The binder covers one face of a helix on the Holliday junction resolvase RusA, a prophage-encoded endonuclease from Bacillota. This surface has a charged, polar middle, with exposed hydrophobic side chains toward either end. A 78-residue minibinder meets it with its second and third helices and the loop between them.

Target sequence: MIRIEVPGVPPSLNQMRNTHHFQWNRLKKEWAQTIFLVAARNKPATPLDQAIVTLTYHFRDRRRRDPDNYSGKFILDPLVELGFLVDDSFDHIELRHRQGKVDSKNPRVVICIEEAG

Starting binder sequence: SEIERLRREIEELIEQARREARSPETKQEVAIVAAQVEKRLLGARGFEEEEDVITALKMMVDLLQDLLAYIREENANQ

This is the structural model for those sequences.
């Protein structure tokens, strides 16, 4: 099992709708950099073909958040590009979204990747 | 070394972005990106493998090149 703690919580789909395409592309690249910095030493020798990916969000406060407003795209795309996963389609992963304990001092996402099969 | 070249390129790209940004909104964005890149430069020093340091630095160069291209496009449309 690969466990990665990434500082920060990625933007919601609502926040992304208000973002110009240049800023959106830069934000994607920043998330990819952050994931690489915290996770590169845990990269598997070959990308996982079948995986269960669990994203646990530790939000900074208790405001209402709807899970369908959090796609995981800014996390899954880097995981494919950096060689953790072969692909992030239904044929390759099961994606699980969880809410963790609120943490106003250290909002973050915990990524757990388990090889399936 | 490749690492020293990439670090110098990062610093030069940040400096160029700071000089060329005109609007207050774009100046603020440059400041935010520069601060994040400085933090990531410190994080990359923790890698044991030179290949991982180089990969991290190349990702920072790519992001900064995009930022500078955005600034130049914005300026050309004035």
């Amino acid at each position: 099992m690969i466990r990665i703690e990434v500082p920060g919580v990625p933007p919601s789909l609502n926040q992304m709708r208000n973002t110009h395409h240049f800023q959106w592309n830069r934000l994607k690249k920043e998330w990819a950099q952050t994931i690489f910095l915290v996770a590169a030493r845990n990269k598997p020798a070959t990308p996982l073909d079948q995986a269960i990916v669990t994203l646990t969000y530790h939000f900074r406060d208790r405001r209402r958040r709807d899970p369908d407003n959090y796609s995981g795209k800014f996390i899954l795309d880097p995981l494919v590009e950096l060689g953790f996963l072969v692909d992030d389609s239904f044929d390759h992963i099961e994606l699980r979204h969880r809410q963790g304990k609120v943490d106003s001092k250290n909002p973050r996402v915990v990524i757990c990747i388990e090889e399936a099969g | 070394s490749e690492i020293e070249r990439l670090r110098r390129e990062i610093e030069e790209l940040i400096e160029q972005a700071r000089r060329e940004a005109r609007s207050p909104e774009t100046k603020q964005e440059v400041a935010i990106v520069a601060a994040q890149v400085e933090k990531r430069l410190l994080g990359a020093r923790g890698f044991e493998e030179e290949e991982d340091v180089i990969t991290a630095l190349k990702m920072m160069v790519d992001l900064l090149q995009d930022l500078l291209a955005y600034i130049r496009e914005e300026n050309a449309n004035q």

All structures here are modeled, and the effects on binding are estimates that no experiment has tested. Substitutions are always in the binder, and each variant is compared with the parent sequence, meaning the best design up to that point.

How does the Q36N variant stack up against the starting sequence on binding?

Prediction: Ahead of it, so Q36N is carried forward. In binder helix 2, Gln36 only grazes target Glu30, and the shorter Asn36 does the same. The contacts do not explain the gain.

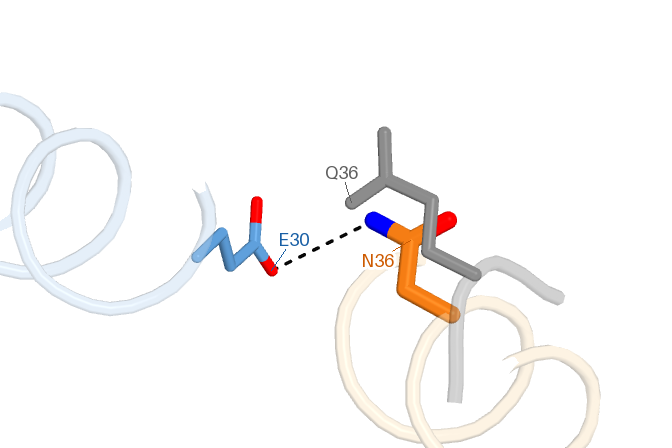
Q36N beside target Glu30, with the old side chain in gray, the new one in orange and the target in blue. In every panel, a dashed line is a polar contact in that particular model; the description keeps to bonds found in a majority of the models.

Can E29H be regarded as beneficial for engagement of the target?

Prediction: No, it is expected to be highly detrimental. Histidine keeps this helix 2 position's hydrogen bond and packing with target Gln23 but loses the salt bridge to target Arg26. The lost charge, a poorly fitting ring or both could be responsible.

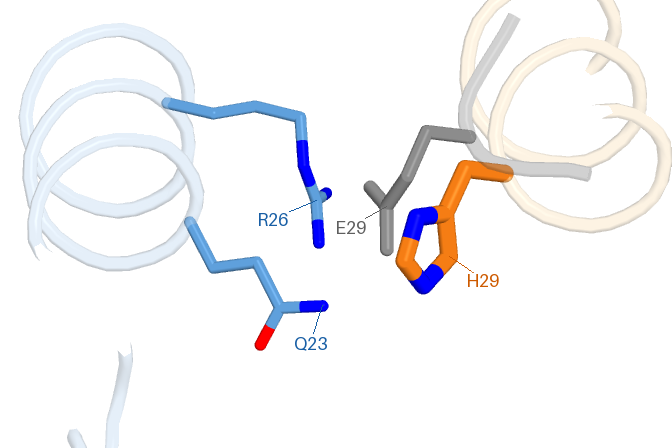
E29H with target Gln23 and Arg26.

Does R40N compromise binding?

Prediction: It doesn't; modeled binding is much stronger, and this variant becomes the parent sequence. Arg40 reaches from helix 2 to hydrogen-bond with target Gln33, Thr34 and the Glu30 backbone, whereas Asn40 simply rests against target Gln33 and Leu37. Binder Glu29, Ile32 and Asn36 gain packing against target Phe22, Arg26 and Glu30, respectively, suggesting that a shorter side chain lets the whole helix settle closer.

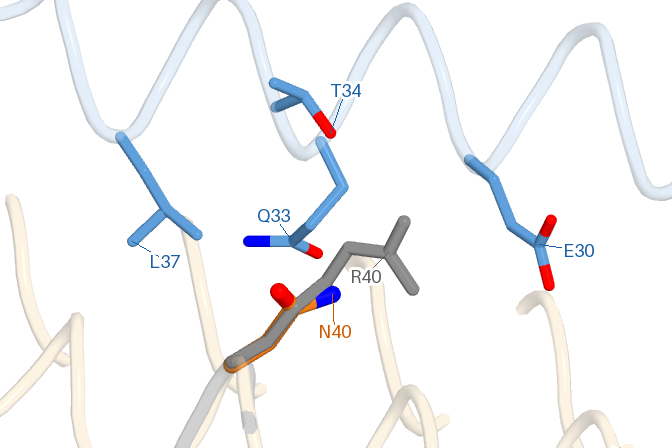
R40N with target Glu30, Gln33, Thr34 and Leu37.

Is the N36F+G46E+L63N version a better binder than the parent sequence?

Prediction: No, it is modeled as a poorer binder. Phenylalanine at binder position 36 lies against target Glu30 and Gln33 but cannot keep the hydrogen bond to Glu30. At the end of helix 2, Glu46 loses glycine's backbone hydrogen bond to target Arg41. In helix 3, Asn63 retains leucine's contact with target Lys29 but not Arg26. Any of these losses could contribute.

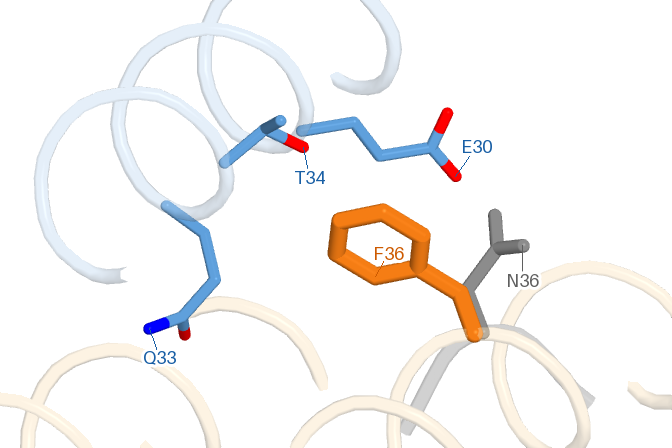
N36F with target Glu30, Gln33 and Thr34.

How does the D52L variant compare with the parent sequence?

Prediction: Roughly level, and the parent sequence stays. In helix 3, leucine keeps aspartate's contact with target Phe36 and adds Ala40, while binder Glu49 gains a salt bridge to target Arg41. Binder Ile32 comes away from target Arg26, which may offset those gains.

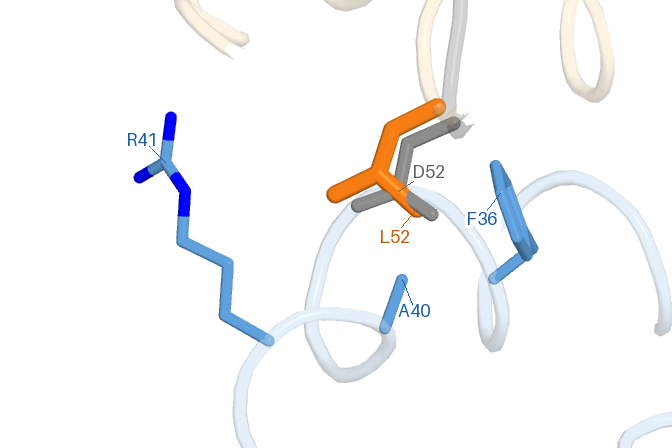
D52L with target Phe36, Ala40 and Arg41.

Is Y70K beneficial for engaging the target?

Prediction: No, it is severely detrimental in the model. Tyr70 in helix 3 lies against target Phe22, and a flexible, charged lysine is probably a poor replacement for that aromatic pairing. The variant cannot be placed reliably on the target, so its contacts are unknown.

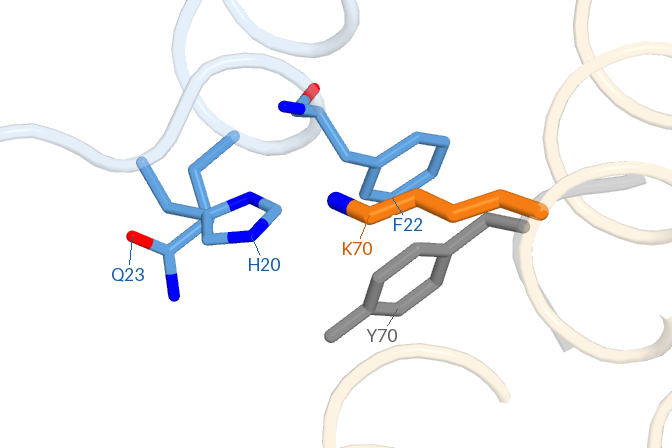
Y70K laid onto the earlier design's pose, with target His20, Phe22 and Gln23.

Does I32M compromise binding?

Prediction: Yes, computed binding is weaker. Ile32 in helix 2 leans on target Arg26, while methionine finds no lasting partner. Binder Asn36 also loses its hold on target Glu30, and binder Leu63 shifts from target Arg26 to Glu30. The stiffer isoleucine may help keep this region seated.

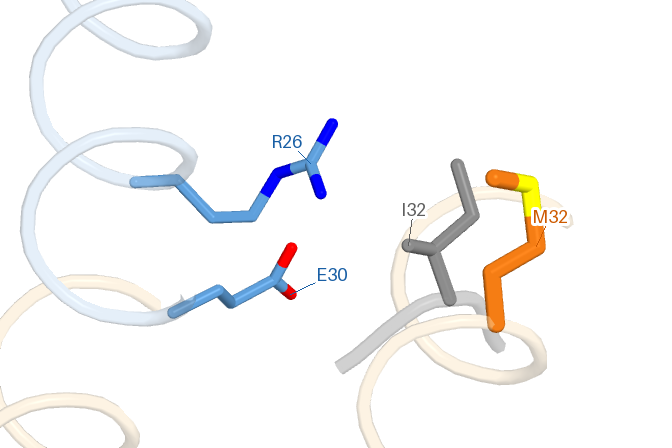
I32M with target Arg26 and Glu30.

Does G43T make a better binder than the parent sequence?

Prediction: No, a poorer one is expected. Threonine in helix 2 presses against target Leu37, which glycine hardly reaches. However, binder Glu29 and Ile32 lose their packing against target Phe22 and Arg26, and binder Asn36 loses its hydrogen bond. Added bulk here may lever the helix away.

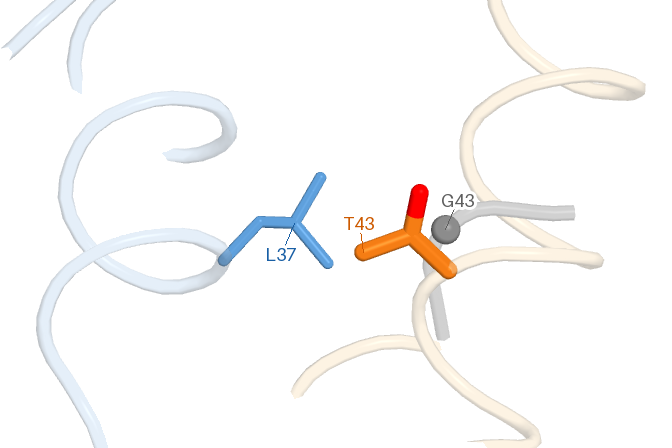
G43T with target Leu37.

Where does the M59S variant stand against the parent sequence?

Prediction: Far behind it. Met59 extends from helix 3 across target Ala32, Gln33 and Phe36, whereas serine offers only a backbone hydrogen bond with Gln33. Helix 2 also loses packing against target Phe22 and Arg26. The small polar side chain probably leaves a gap at the center of the interface.

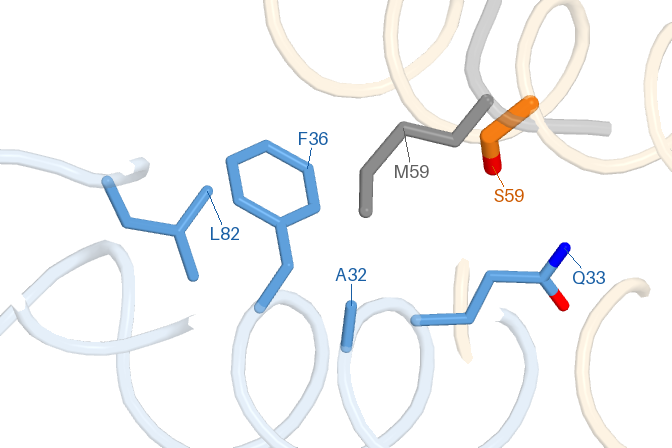
M59S with target Ala32, Gln33, Phe36 and Leu82.

Can V33K be considered beneficial for binding?

Prediction: No, it is expected to be very harmful. In helix 2, valine's packing against target Arg26 gives way to a lysine salt bridge with target Glu30. Helix 3 gains contacts, but binder Glu29 loses target Phe22 and Gln23, and binder Ile32 loses target Arg26. The new charge pair seems to come at the cost of the surrounding fit.

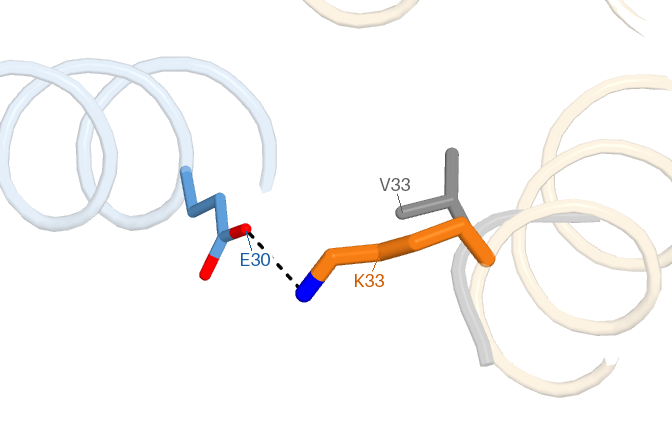
V33K with target Glu30, the old binder laid onto the new pose.

Does E29A+A44I+D66F compromise binding?

Prediction: No, modeled binding is about the same, and the parent sequence stays. Ala29 still touches target Phe22 but gives up the polar bonds to Gln23 and Arg26. Ile44 in helix 2, like alanine, only skims target Leu37. In helix 3, Phe66 trades aspartate's hydrogen bond to target Asn25 and salt bridge to Lys29 for packing across target Phe22, Asn25, Arg26 and Lys29. Gains and losses may cancel, or each may be small.

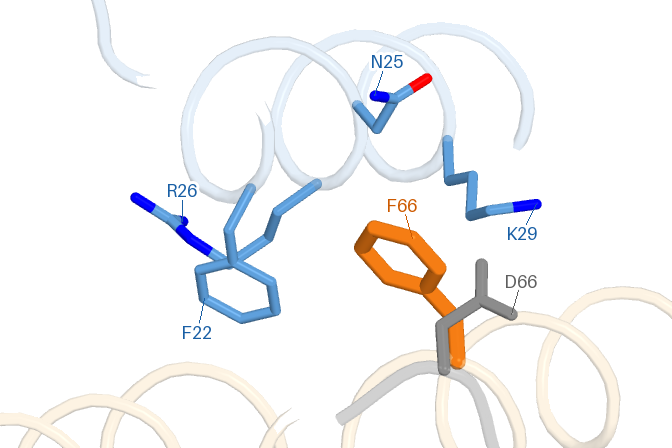
D66F with target Phe22, Asn25, Arg26 and Lys29.

Is the N36Q version a better binder than the parent sequence?

Prediction: No, it is modeled as a much poorer one. Restoring glutamine removes the hydrogen bond and packing that Asn36 now makes with target Glu30. Binder Ile32 and Asp66 also lose contacts with target Arg26 and Asn25. Since both side chains end in an amide, length appears to be what matters.

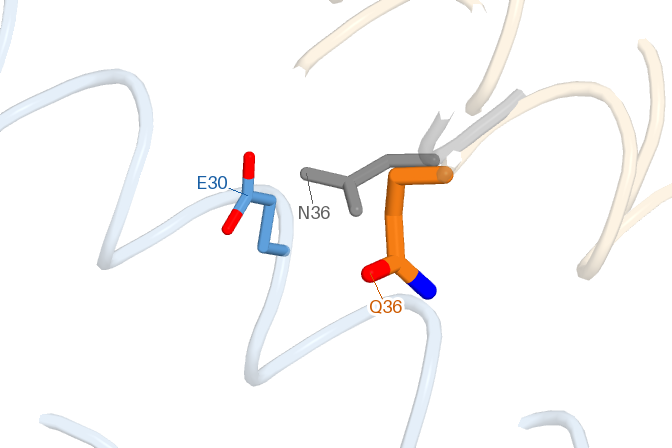
N36Q with target Glu30.

How does the E29V variant stack up against the parent sequence?

Prediction: Roughly level, so it is not adopted. Valine merely brushes target Phe22, Gln23 and Arg26, where glutamate supplies packing, a hydrogen bond and a salt bridge. That bridge thus looks dispensable here, and the E29H penalty may reflect histidine itself or the earlier parent sequence.

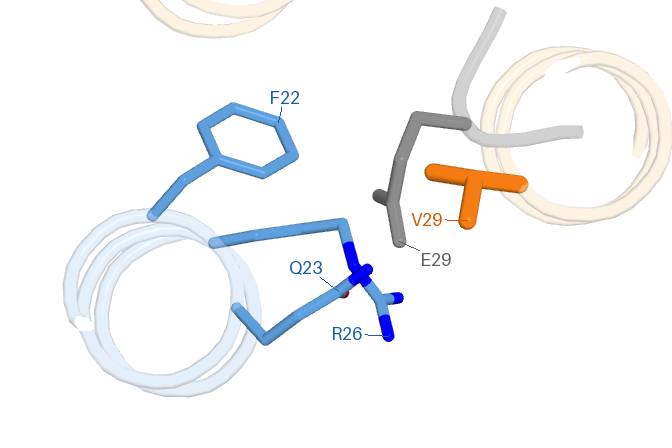
E29V with target Phe22, Gln23 and Arg26.

Can F47Y+L63Y+Y70F be regarded as beneficial?

Prediction: No, it is detrimental to computed binding. Tyr47 in the loop keeps phenylalanine's contacts with target Phe36, Leu37 and Ala40, and Phe70 stays against target Phe22. Tyr63 changes partners, leaving target Arg26 and Lys29 for Gln33 and a hydrogen bond with Glu30. That switch is a plausible cause, though it is not tested alone.

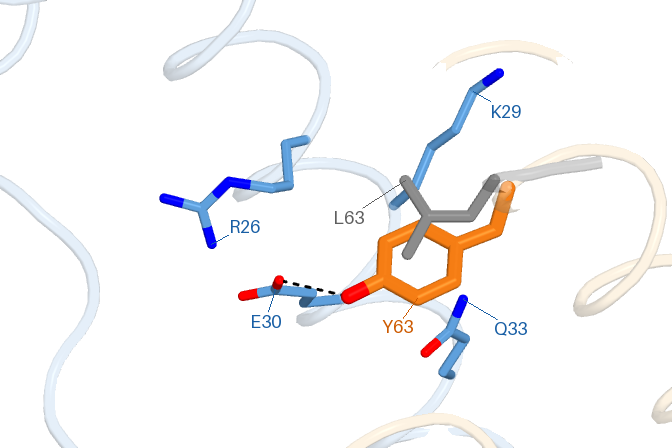
L63Y with target Arg26, Lys29, Glu30 and Gln33.

Is binding compromised by E29P+I32F+Y70F?

Prediction: Yes, it is expected to suffer greatly. Pro29 drops glutamate's polar bonds and scarcely meets target Phe22, while Phe32 makes less contact with target Arg26 than isoleucine does. Phe70 retains target Phe22, but binder Leu67 loses it. Proline may distort helix 2, although the three effects cannot be separated.

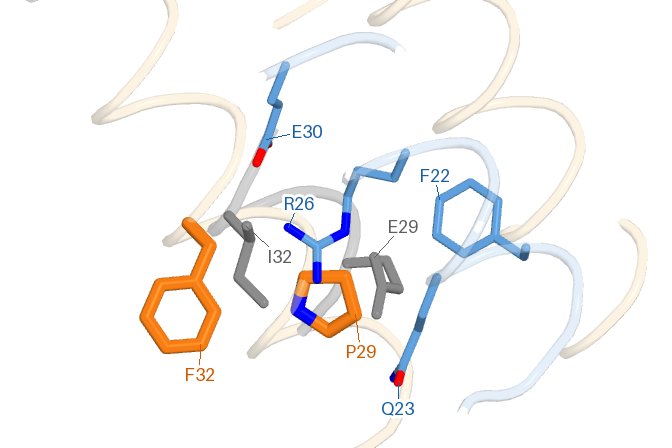
E29P+I32F with target Phe22, Gln23, Arg26 and Glu30.

Does L63I+L67F+Y70F give a better binder than the parent sequence?

Prediction: No, a poorer one in the model. Along helix 3, Ile63 keeps target Arg26 and Lys29 and adds Glu30, Phe67 moves from target Phe22 to Arg26, and Phe70 remains on target Phe22. Meanwhile, helix 2 loses contacts with target Phe22, Gln23 and Arg26, perhaps because the reshaped helix 3 crowds it out.

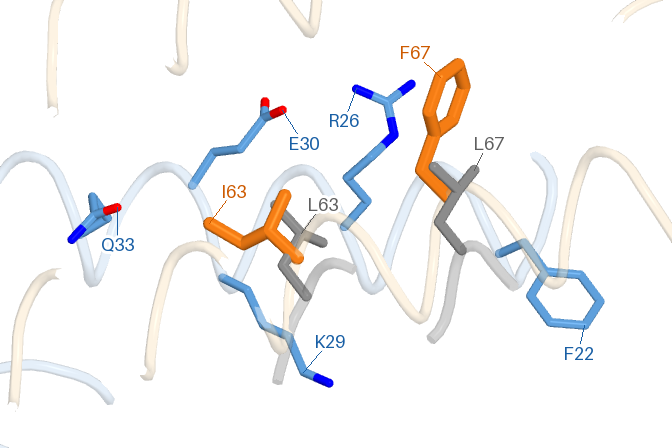
L63I+L67F with target Phe22, Arg26, Lys29, Glu30 and Gln33.

How does I32V+F47Y+L63Y fare against the parent sequence?

Prediction: It falls behind. The smaller Val32 hardly reaches target Arg26, and Tyr47 keeps target Phe36 and Leu37 but loses Ala40. Tyr63 again hydrogen-bonds to target Glu30 and leaves Lys29. F47Y and L63Y appear together in both variants that contain them, so neither can be singled out.

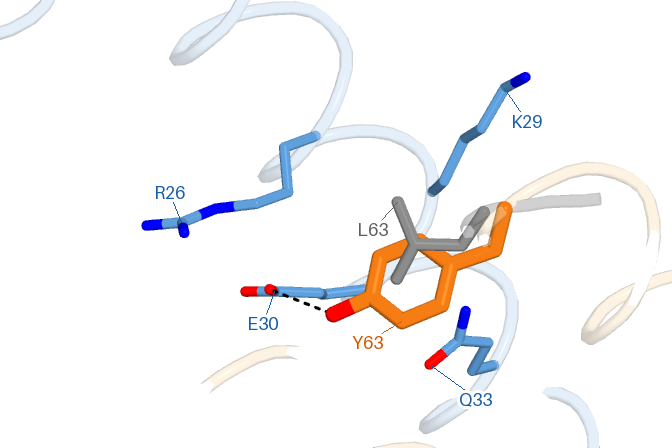
L63Y with target Arg26, Lys29, Glu30 and Gln33.

Is D52L+M60V+V61I beneficial for engagement of the target?

Prediction: Yes, modeled binding improves, and these helix 3 substitutions are kept. Leu52 again adds target Ala40 to its Phe36 contact, and binder Glu49 pairs with target Arg41. Val60 largely withdraws from target Gln33, where methionine rested, and binder Asn36 moves its hydrogen bond from target Glu30 to Gln33. Neither valine nor isoleucine at position 61 has a stable target contact. Because D52L alone is neutral, the gain seems to need at least one of its companions, perhaps through Val60 making room around target Gln33.

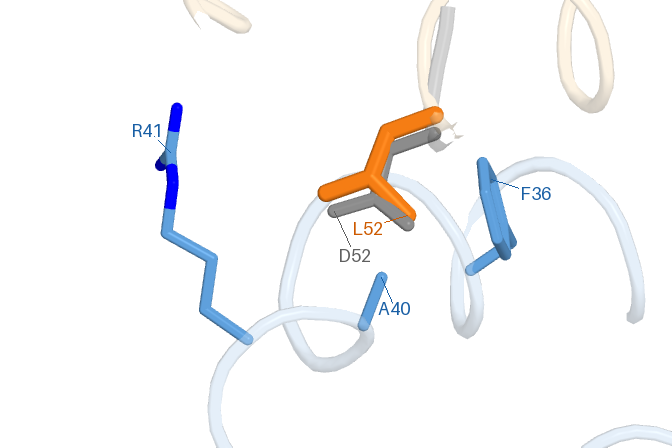
D52L with target Phe36, Ala40 and Arg41.

Which design comes out best overall?

It is Q36N+R40N+D52L+M60V+V61I, which has a confidently modeled interface and is predicted to bind far better than the starting binder.

Final binder sequence: SEIERLRREIEELIEQARREARSPETKQEVAIVAANVEKNLLGARGFEEEELVITALKMVIDLLQDLLAYIREENANQ

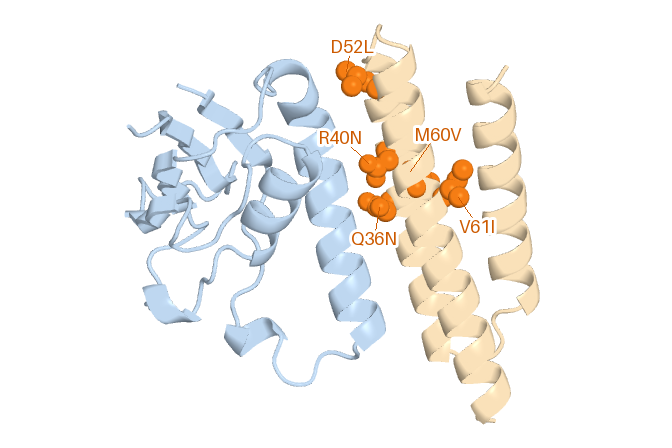
The whole final complex, with the target in pale blue, the binder in pale orange and side chains that differ from the start as orange spheres.

What does this target want from a binder?

The predictions favor hydrophobic cover at both ends of the target helix. Binder Phe47, Leu52 and the long Met59 gather around target Phe36, while binder Leu67 and the aromatic Tyr70 cover target Phe22. Single substitutions give the clearest support for Met59 and Tyr70. Between these patches, binder Leu63 lies along target Arg26 and Lys29, and binder Asp62 and Asp66 pair with that lysine, though Asp66 appears replaceable in combination.

On binder helix 2, the predictions favor compact side chains: asparagine at positions 36 and 40 facing target Glu30 and Gln33, with Ile32, Val33 and Gly43 around them. Position 29 accepts glutamate or valine. They disfavor histidine at 29, longer side chains at 32, 33, 36 and 40, added bulk at 43, serine at 59 and lysine at 70. An extra salt bridge or hydrogen bond seems worth less here than keeping both binder helices closely seated.